The target was a Tat pathway signal sequence domain protein from Rubellimicrobium thermophilum, or possibly one domain of it. Its binding site lay across several β-strands and an adjoining loop, where hydrophobic side chains sat beside polar groups and exposed backbone.

Target sequence: MVRRAACFAALAMMAGLPAAGEEPAAGRLRLELNRLDQQDGACRLTFVAENGISAIAGLTLETVIFDRAGQVAALNLFDLGELPAGRMRVRQFDVPEVECGTIGQVLVNGVAACAGEGLTVPDCTAALEVTTTVEGVEVMQ

The starting design was an 88-residue minibinder: MDEELYEALFEFLERNFGVTELRMRFFKAGTYVYLPLRIRYPDGSIAFVVIDADTGDAYFRNRGRSGSAEREMVRELRRIVRRYLRRQ

Predicted starting complex, target first:
């Protein structure tokens, strides 16, 4: 009898529904620089995007990469593409002629494009939240 | 921050390129000071310019606009910024 109540984990699904954590994080568009991988002639940046706003049909970000001395190493427009509402997506970008070990700071200067029903660039800009897990690198907006 | 610089840059961009929006701010990286600019054209596209506030060197990025007009735009933006900073 008790074992069937444990297998009655339908309540665990309800308890999983306080996955209030499954709800988008309060209207945030979270962007995490998750890893750098040295490629031949480029540094590959891996971003994890978690879309806590409505569905985005296309997102493009303005970024500046600075070396450890603070000099501009690269200026990029990163096209993250489609980001479904409430979902996580991984996007990778190769930045040519940059060695991963020289990167000191990454500035996400703003949103260059944000396409979606009822979305504007200001909406996406206000929602944007940037972080990193890469040691020795700062990501800022 | 500096309304005089903003107005000079925006007047040039609006008059010569029809720019509908300019965002600017000073940004410090290490010991360097930069002026990142975001420029919106009438068709909604964005140009992104970063100007070194000390040297006037400029970096330009736009996905879909590149040519002699944009190079001249960047040169003039540099000139305006350098003129303003010399007065500081």
């Amino acid at each position: 009898m008790v074992r069937r109540a444990a297998c009655f984990a339908a309540l665990a699904m309800m308890a999983g529904l306080p996955a209030a954590g499954e709800e988008p994080a309060a209207g945030r568009l979270r962007l995490e620089l998750n890893r750098l991988d040295q490629q031949d002639g480029a540094c590959r940046l891996t971003f994890v995007a978690e879309n806590g706003i409505s569905a985005i049909a296309g997102l493009t970000l303005e970024t500046v990469i600075f070396d450890r001395a603070g000099q501009v190493a690269a200026l990029n427009l990163f096209d993250l593409g489609e980001l479904p509402a409430g979902r996580m997506r991984v996007r990778q970008f190769d930045v040519p002629e940059v060695e991963c070990g020289t990167i000191g700071q990454v500035l996400v200067n703003g949103v260059a494009a944000c396409a979606g029903e009822g979305l504007t660039v200001p909406d996406c800009t206000a929602a944007l939240e940037v972080t990193t897990t890469v040691e020795g690198v700062e990501v800022m907006q | 921050m500096d309304e005089e610089l903003y107005e000079a840059l925006f007047e040039f961009l609006e008059r010569n390129f029809g720019v509908t929006e300019l965002r600017m701010r000073f940004f410090k990286a290490g010991t360097y000071v930069y002026l990142p600019l975001r420029i919106r054209y009438p068709d909604g596209s964005i140009a992104f310019v970063v100007i070194d506030a000390d040297t006037g060197d400029a970096y330009f990025r736009n996905r879909g606009r590149s040519g002699s007009a944009e190079r001249e735009m960047v040169r003039e933006l540099r000139r305006i910024v350098r003129r303003y900073l010399r007065r500081q």

The binder faced the site with four strands of its own. A script chose the mutations, and each design was built from and compared with the best so far, called the reference. Every structure and binding outcome here came from computation rather than measurement.

## Design 1: position 34

The first mutation was tyrosine 34 to tryptophan, on binder strand 2. The tyrosine lay against target Phe66 and Val72 and hydrogen-bonded to the backbone of Gly70 and Val72. The binder bearing tryptophan was predicted to stick far worse than the starting design, which stayed the reference.

Trp34 kept the packing and added target Gln71, but lost the bond to Val72. Binder Arg25, Arg61 and Arg63 also lost contacts, suggesting that the larger ring disturbed the wider interface.

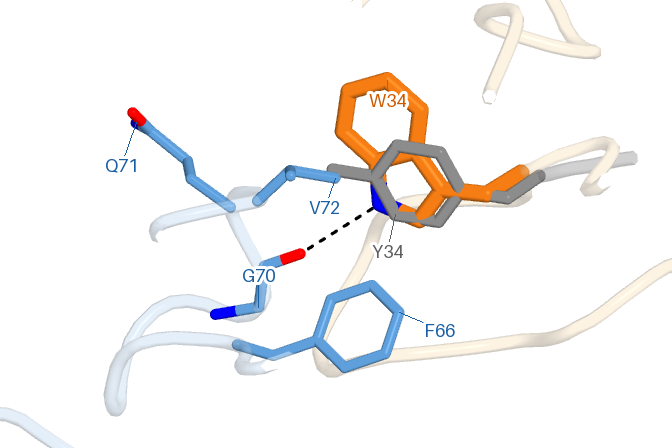
Tyrosine 34 to tryptophan, with the old side chain gray, the new one orange, and target Phe66, Gly70, Gln71 and Val72 blue. Only one of the repeated predictions is pictured each time, with dashes for its possible hydrogen bonds; the description keeps to bonds found in a majority of the models.

## Design 2: positions 20 and 36

This design changed threonine 20 to serine on strand 1 and proline 36 to isoleucine on strand 2. Thr20 had no lasting target contact, and Pro36 only grazed target Leu107 and Asn109. According to the model, the pair likely enhanced binding, and both were carried forward.

Contacts at both positions stayed the same. Isoleucine generally suits a strand better than proline and may have steadied the sheet, but neither mutation was tested alone.

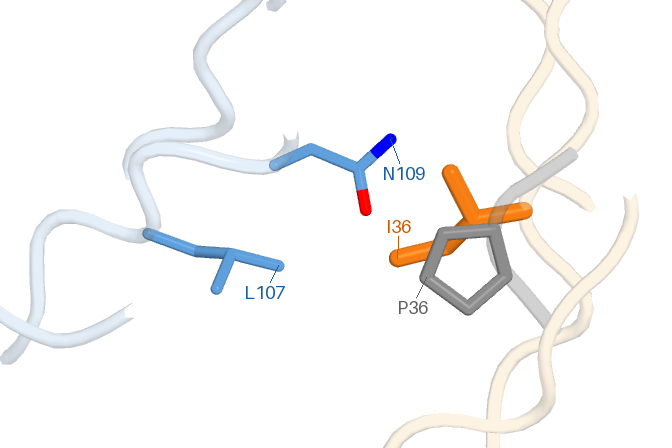
Proline 36 to isoleucine, beside target Leu107 and Asn109.

## Design 3: positions 23, 38, 48 and 61

Each strand took a mutation: arginine 23 to glutamate, arginine 38 to phenylalanine, phenylalanine 48 to alanine and arginine 61 to tyrosine. In the reference, Arg23 had no steady partner, while Arg38 formed a salt bridge with target Glu62 and bonded to the Val111 backbone. Phe48 covered target Glu62, Thr63, Val64, Leu75, Leu77 and Asn109, and Arg61 met the same two leucines. The variant was predicted to bind less strongly and was dropped.

Ala48 reached only target Glu62, whereas Phe38 and Tyr61 found some new packing and Glu23 stayed unengaged. Uncovering the patch beneath Phe48 was a plausible cost, though it could not be separated from the other changes.

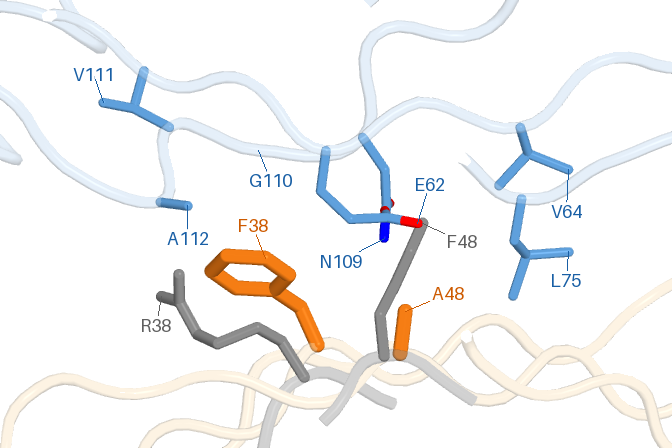
Phenylalanine 48 to alanine and arginine 38 to phenylalanine, near target Glu62, Val64, Leu75, Asn109 and Ala112.

## Design 4: position 61

On strand 4, arginine 61 to valine replaced a residue that rested on target Leu75 and Leu77 and bonded to the Leu75 backbone. The binder bearing valine was predicted to stick better and became the reference.

Val61 still met both leucines, although the hydrogen bond disappeared, as did binder Arg63's salt bridge to target Asp79. A compact, strand-favoring hydrophobic residue probably suited this greasy patch better than a flexible, charged one.

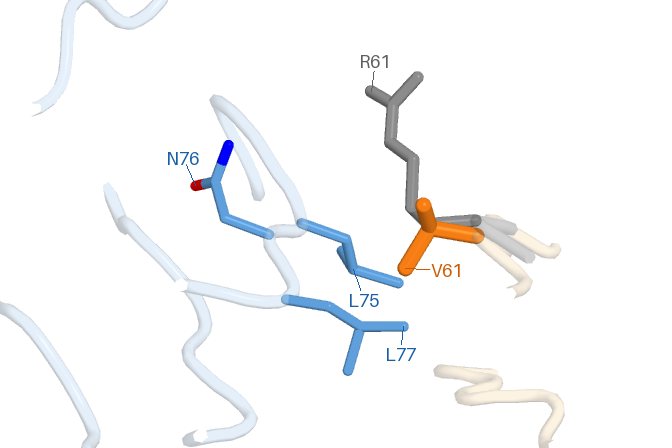
Arginine 61 to valine, with target Leu75, Asn76 and Leu77.

## Design 5: position 19

Valine 19 to alanine shortened a binder loop residue with no persistent target contact. From what the model said, this likely had little effect on binding, so valine stayed. Ala19 was equally uninvolved, consistent with a position outside the interface.

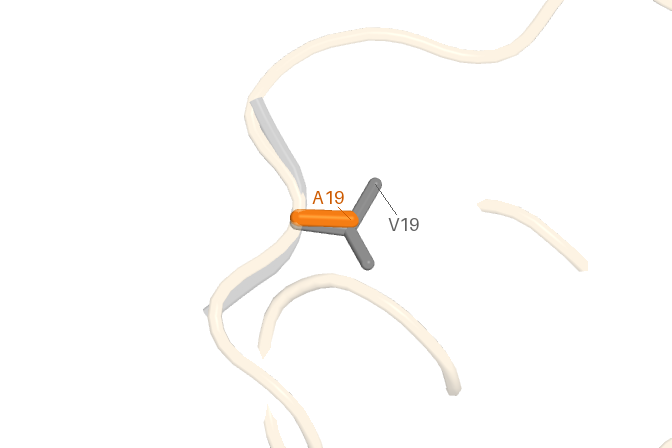
Valine 19 to alanine, with the old binder laid onto the new pose and no target residue close enough to draw.

## Design 6: position 47

Alanine 47 to glycine altered a strand 3 residue that had no regular partner on the target. The glycine variant was expected to bind far less strongly and was discarded.

Gly47 had no partner either, but binder Arg40 lost its bond to the target's Ala112 backbone, and binder Ile46 left target Leu77. Glycine's flexibility may have loosened the strand carrying Ile46 and Phe48.

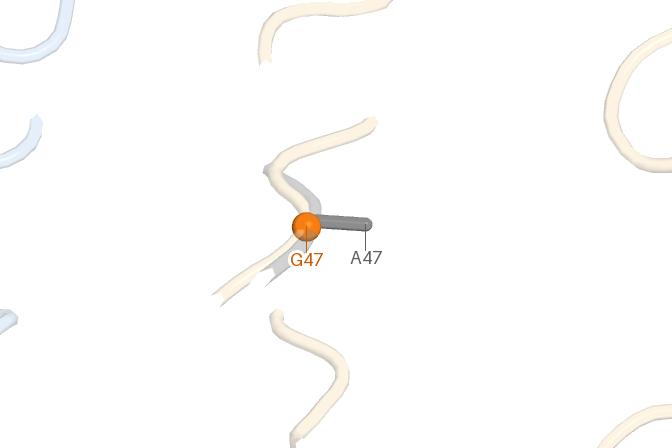
Alanine 47 to glycine, with no target residue near enough to show.

## Design 7: position 36

Next came isoleucine 36 to tyrosine, where the binder lightly brushed target Leu107 and Asn109. With tyrosine, it was predicted to stick far worse than the reference, so isoleucine remained.

The model could not place this binder reliably. A large ring may have overcrowded a space that had accommodated proline and isoleucine.

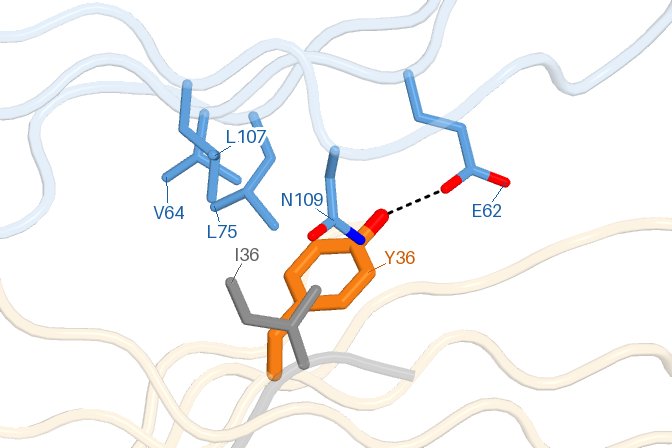
Isoleucine 36 to tyrosine, with target Glu62, Val64, Leu75, Leu107 and Asn109.

## Design 8: positions 27 and 59

Phenylalanine 27 to tyrosine on strand 1 came with tyrosine 59 to valine on strand 4. Phe27 touched target Phe66, Leu107 and Met140, and Tyr59 touched target Val72 and Leu75. The model indicated that the pair likely diminished binding, and the reference stood.

Tyr27 traded target Met140 for a hydrogen bond to Gln105, Val59 no longer reached target Val72, and binder Arg63 lost its bond to target Thr60. Reduced coverage of Val72 may have mattered, but the effects were not isolated.

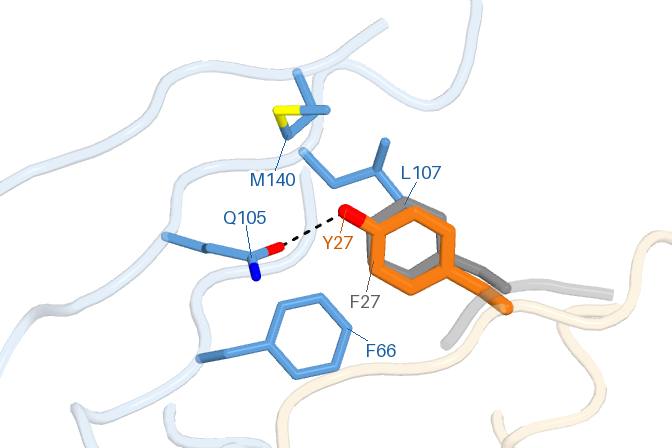
Phenylalanine 27 to tyrosine, among target Phe66, Gln105, Leu107 and Met140.

## Design 9: position 32

Tyrosine 32 to phenylalanine removed the hydroxyl from a strand 2 ring lying along the target loop at Ala69, Gly70 and Gln71. The variant was computed to bind about as strongly, and tyrosine was retained. Phe32 touched the same residues, suggesting that the ring did the work.

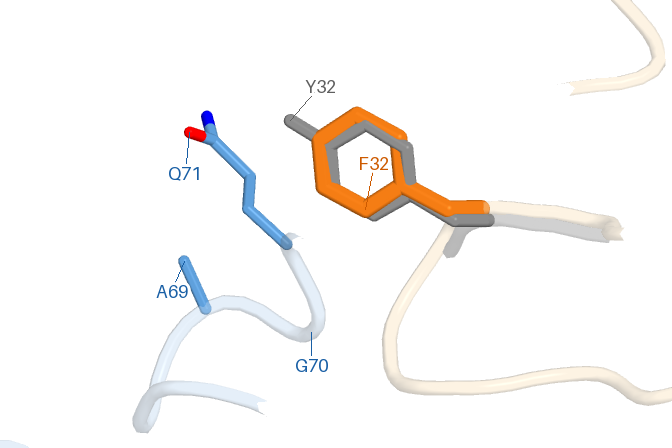
Tyrosine 32 to phenylalanine, alongside target Ala69, Gly70 and Gln71.

## Design 10: positions 27, 36, 38 and 46

This design combined phenylalanine 27 to isoleucine, isoleucine 36 to asparagine, arginine 38 to leucine and, on strand 3, isoleucine 46 to histidine. On the target, the old residues respectively covered Phe66, Leu107 and Met140; skimmed Leu107 and Asn109; bonded to Glu62 and Val111; and leaned on Leu77 and Ala112. The resulting binder was predicted to stick far worse, and nothing was kept.

No dependable pose emerged. Losing a ring and a salt bridge while making hydrophobic positions polar could all have contributed.

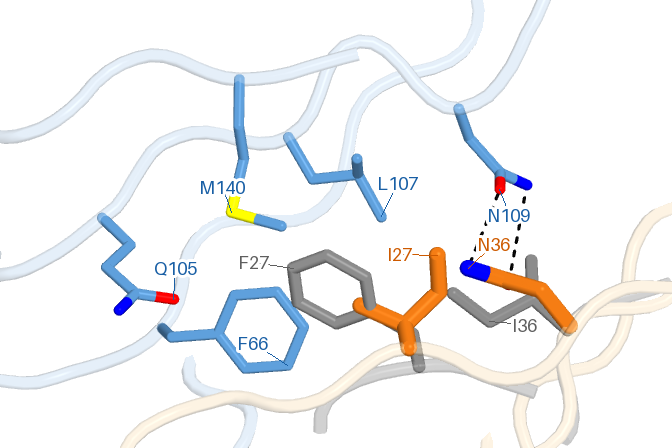
Phenylalanine 27 to isoleucine and isoleucine 36 to asparagine, near target Phe66, Leu107, Asn109 and Met140.

## Design 11: positions 29, 34, 38 and 61

The mutations were alanine 29 to leucine, tyrosine 34 to isoleucine, arginine 38 to threonine and valine 61 to methionine. Ala29, on strand 1, sat against target Phe66 and Gly70. Tyr34 held the target backbone at Gly70 and Val72, Arg38 paired with target Glu62, and Val61 met target Leu75 and Leu77. By the model's account, the set likely diminished binding, so it was dropped.

Ile34 kept only target Phe66, and Thr38 made a hydrogen bond in place of the salt bridge. Leu29 reached target Gln105 and Met140, and Met61 added target Asn76. These gains may not have offset the lost backbone bonds, although no single cause was established.

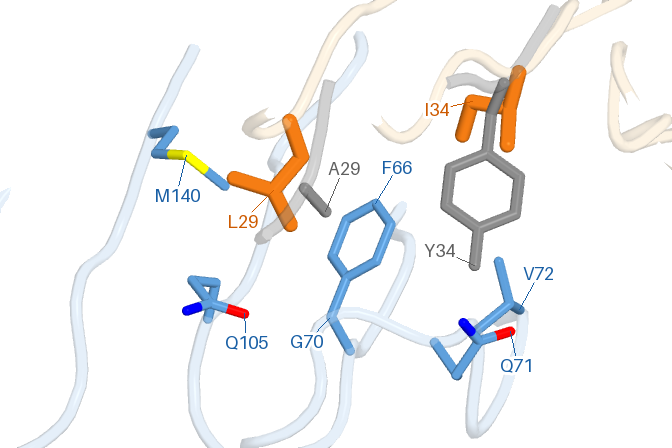
Alanine 29 to leucine and tyrosine 34 to isoleucine, near target Phe66, Gly70, Val72, Gln105 and Met140.

## Design 12: position 25

Arginine 25 to histidine changed a strand 1 residue that hydrogen-bonded to target Asn109. The histidine variant was predicted to bind far less strongly, and arginine stayed.

His25 still bonded to Asn109, while binder Ile46 slipped off target Leu77. The contacts did not explain so large a drop.

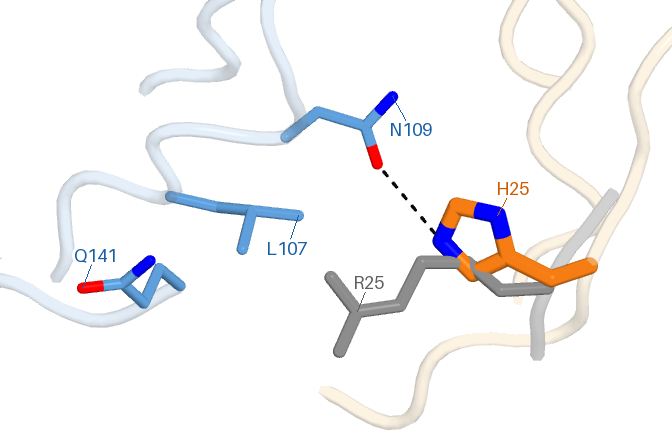
Arginine 25 to histidine, with target Leu107, Asn109 and Gln141.

## Design 13: positions 29, 34, 59 and 60

Alanine 29 to asparagine and tyrosine 34 to phenylalanine joined tyrosine 59 to glutamine and phenylalanine 60 to leucine. The first two old residues worked around target Phe66, Gly70 and Val72. On strand 4, Tyr59 covered target Val72 and Leu75, and Phe60 just reached Leu75. This binder was modelled as sticking worse than the reference and was set aside.

Asn29 bonded to target Gly70 and Gln105, and Leu60 remained marginal. However, Phe34 packed without the tyrosine's backbone bonds, and Gln59 lost target Val72. Either loss could have contributed.

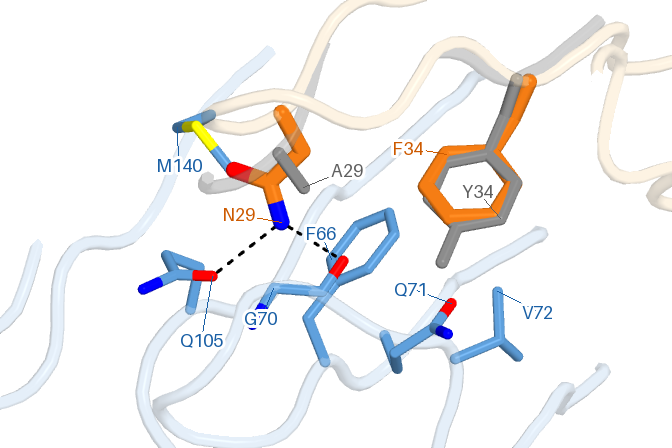
Tyrosine 34 to phenylalanine and alanine 29 to asparagine, near target Phe66, Gly70, Val72 and Gln105.

## Design 14: positions 48 and 50

Strand 3 received phenylalanine 48 to valine and valine 50 to serine. Both old residues touched target Leu75, and Phe48 also spanned target Glu62, Thr63, Val64 and Asn109. The model suggested that the pair greatly diminished binding, and neither was kept.

The binder's placement was uncertain. Together, the smaller side chains probably left too little hydrophobic surface to cover target Val64 and Leu75.

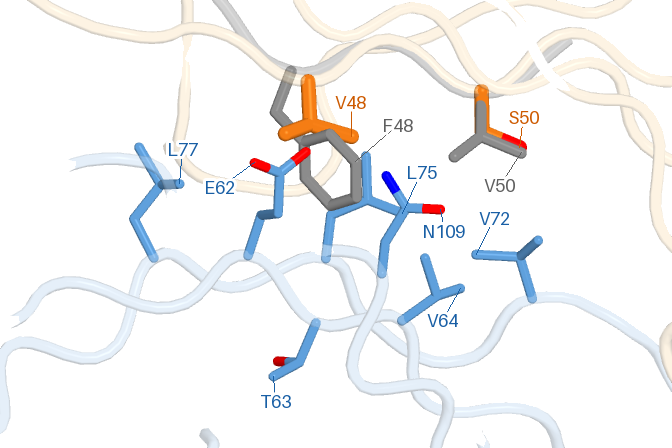
Phenylalanine 48 to valine and valine 50 to serine, laid onto the earlier pose near target Glu62, Val64, Leu75 and Asn109.

## Design 15: position 34

Tyrosine 34 to arginine replaced the residue that lay on target Phe66 and Val72 and bonded to the Gly70 and Val72 backbone. The arginine variant was expected to bind far less strongly, leaving the reference unchanged.

There was no trustworthy pose to inspect. Arginine can donate hydrogen bonds, but it presumably could not mimic a rigid ring tipped with a hydroxyl.

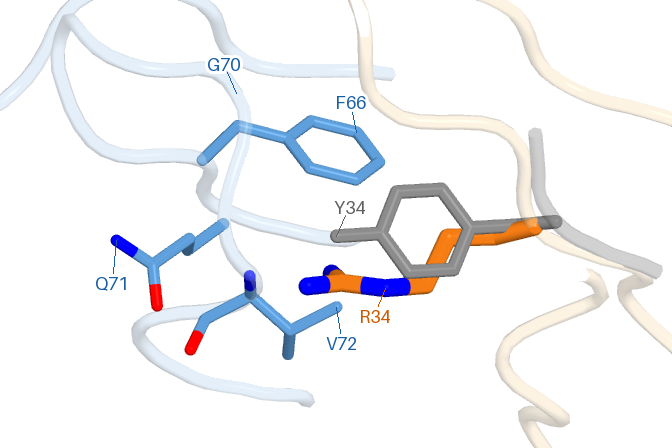
Tyrosine 34 to arginine, laid onto the earlier pose beside target Phe66, Gly70, Gln71 and Val72.

## Design 16: positions 27, 38, 63 and 70

This design changed phenylalanine 27 to tyrosine, arginine 38 to glycine, arginine 63 to threonine and glutamate 70 to isoleucine. Phe27 met target Phe66, Leu107 and Met140, Arg38 held target Glu62 and Val111, and Arg63 on strand 4 bonded to target Thr60. Glu70, in the binder's second helix, had no stable contact. The new binder was predicted to stick better and became the reference.

Tyr27 again exchanged target Met140 for a bond to Gln105. Gly38 and Thr63 made only glancing contact, and Ile70 remained unengaged. Binder Arg23 took over the salt bridge to target Glu62, and Phe48 gained target Leu77. Removing Arg38 may have made room for Arg23, but no one mutation could be credited.

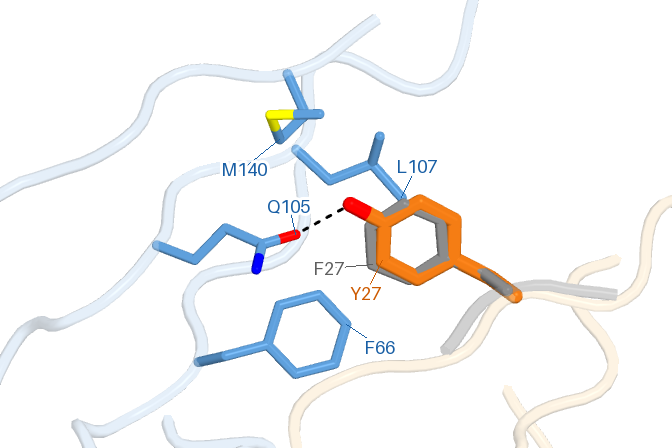
Phenylalanine 27 to tyrosine, with target Phe66, Gln105, Leu107 and Met140.

## Design 17: position 46

Isoleucine 46 to valine trimmed a strand 3 residue resting on target Leu77 and Ala112. Going by the model, binding was likely about the same, and isoleucine stayed. Val46 reached both partners, so the extra carbon seemed dispensable.

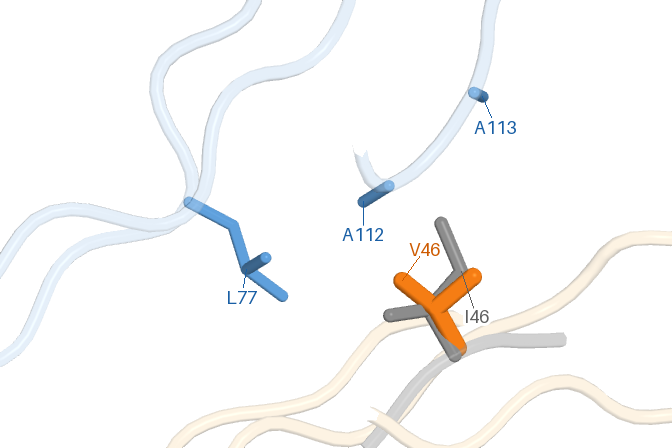
Isoleucine 46 to valine, beside target Leu77, Ala112 and Ala113.

## Design 18: position 48

Phenylalanine 48 to tyrosine added a hydroxyl to the ring spanning target Glu62, Thr63, Val64, Leu75, Leu77 and Asn109. The variant was computed to bind less strongly and was not adopted.

Tyr48 kept those neighbors without gaining a hydrogen bond to the target. Binder Ile46 lost target Ala112, and binder Val61 lost target Asn76. The hydroxyl may have been costly to bury and nudged the surfaces apart.

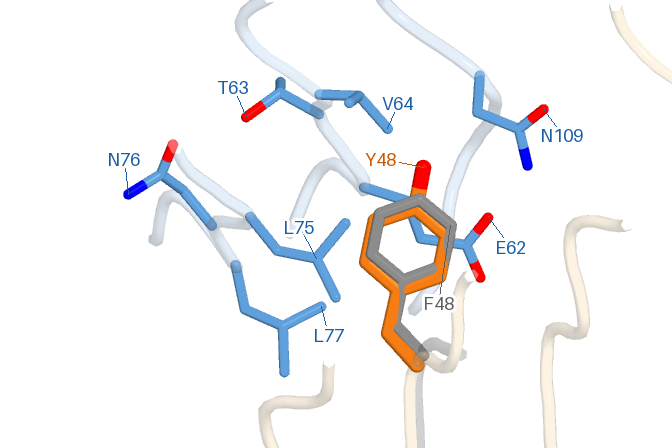
Phenylalanine 48 to tyrosine, near target Glu62, Val64, Leu75, Leu77 and Asn109.

## Design 19: positions 30 and 48

Glycine 30 to leucine accompanied phenylalanine 48 to lysine. Gly30, in a binder loop, grazed target Ala69 and Gly70, while Phe48 covered the patch around target Val64 and Leu75. The binder bearing both was predicted to stick far worse and was discarded.

The model found no convincing arrangement. Burying a charge on that patch or losing a flexible loop glycine could each have been responsible.

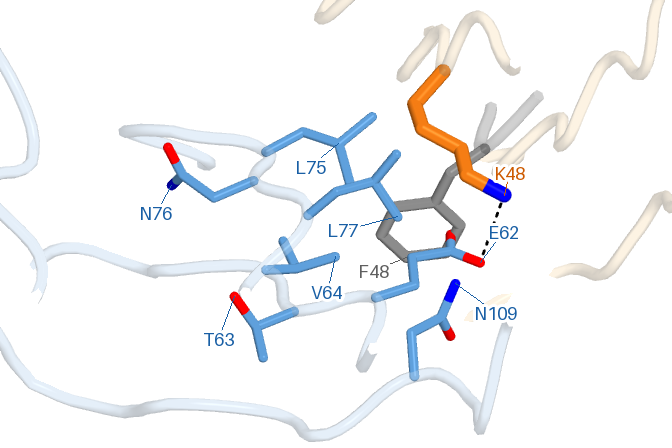
Phenylalanine 48 to lysine, near target Glu62, Val64, Leu75, Leu77 and Asn109.

## The overall result

Design 16 was the best, with a confidently modelled interface and far better predicted binding than the start. It carried threonine 20 to serine, phenylalanine 27 to tyrosine, proline 36 to isoleucine, arginine 38 to glycine, arginine 61 to valine, arginine 63 to threonine and glutamate 70 to isoleucine.

Final sequence: MDEELYEALFEFLERNFGVSELRMRFYKAGTYVYLILGIRYPDGSIAFVVIDADTGDAYFVNTGRSGSAIREMVRELRRIVRRYLRRQ

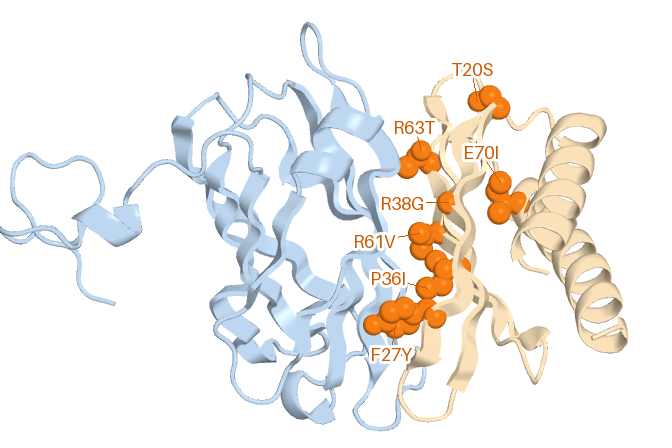
The final complex, with the target pale blue, the binder pale orange and side chains that differ from the start as orange spheres.

The predictions favored two aromatic anchors on the binder: phenylalanine at 48 over target Val64 and Leu75, and tyrosine at 34 against target Phe66 and the Gly70 and Val72 backbone. Around them, they favored compact hydrophobic residues at 46, 50 and 61 for target Leu75 and Leu77. Rings at 27, 32 and 59 completed the packing, with either tyrosine or phenylalanine serving at 32. Arginine was preferred to histidine at 25, and an arginine at either 23 or 38 could pair with target Glu62.

The predictions argued against replacing either anchor, putting a bulky ring at 36 or placing glycine at 47. Designs that shortened Tyr59 also fared worse, though always alongside other mutations. Overall, the model favored a well-supported sheet with closely fitted hydrophobic side chains and a few well-placed polar bonds.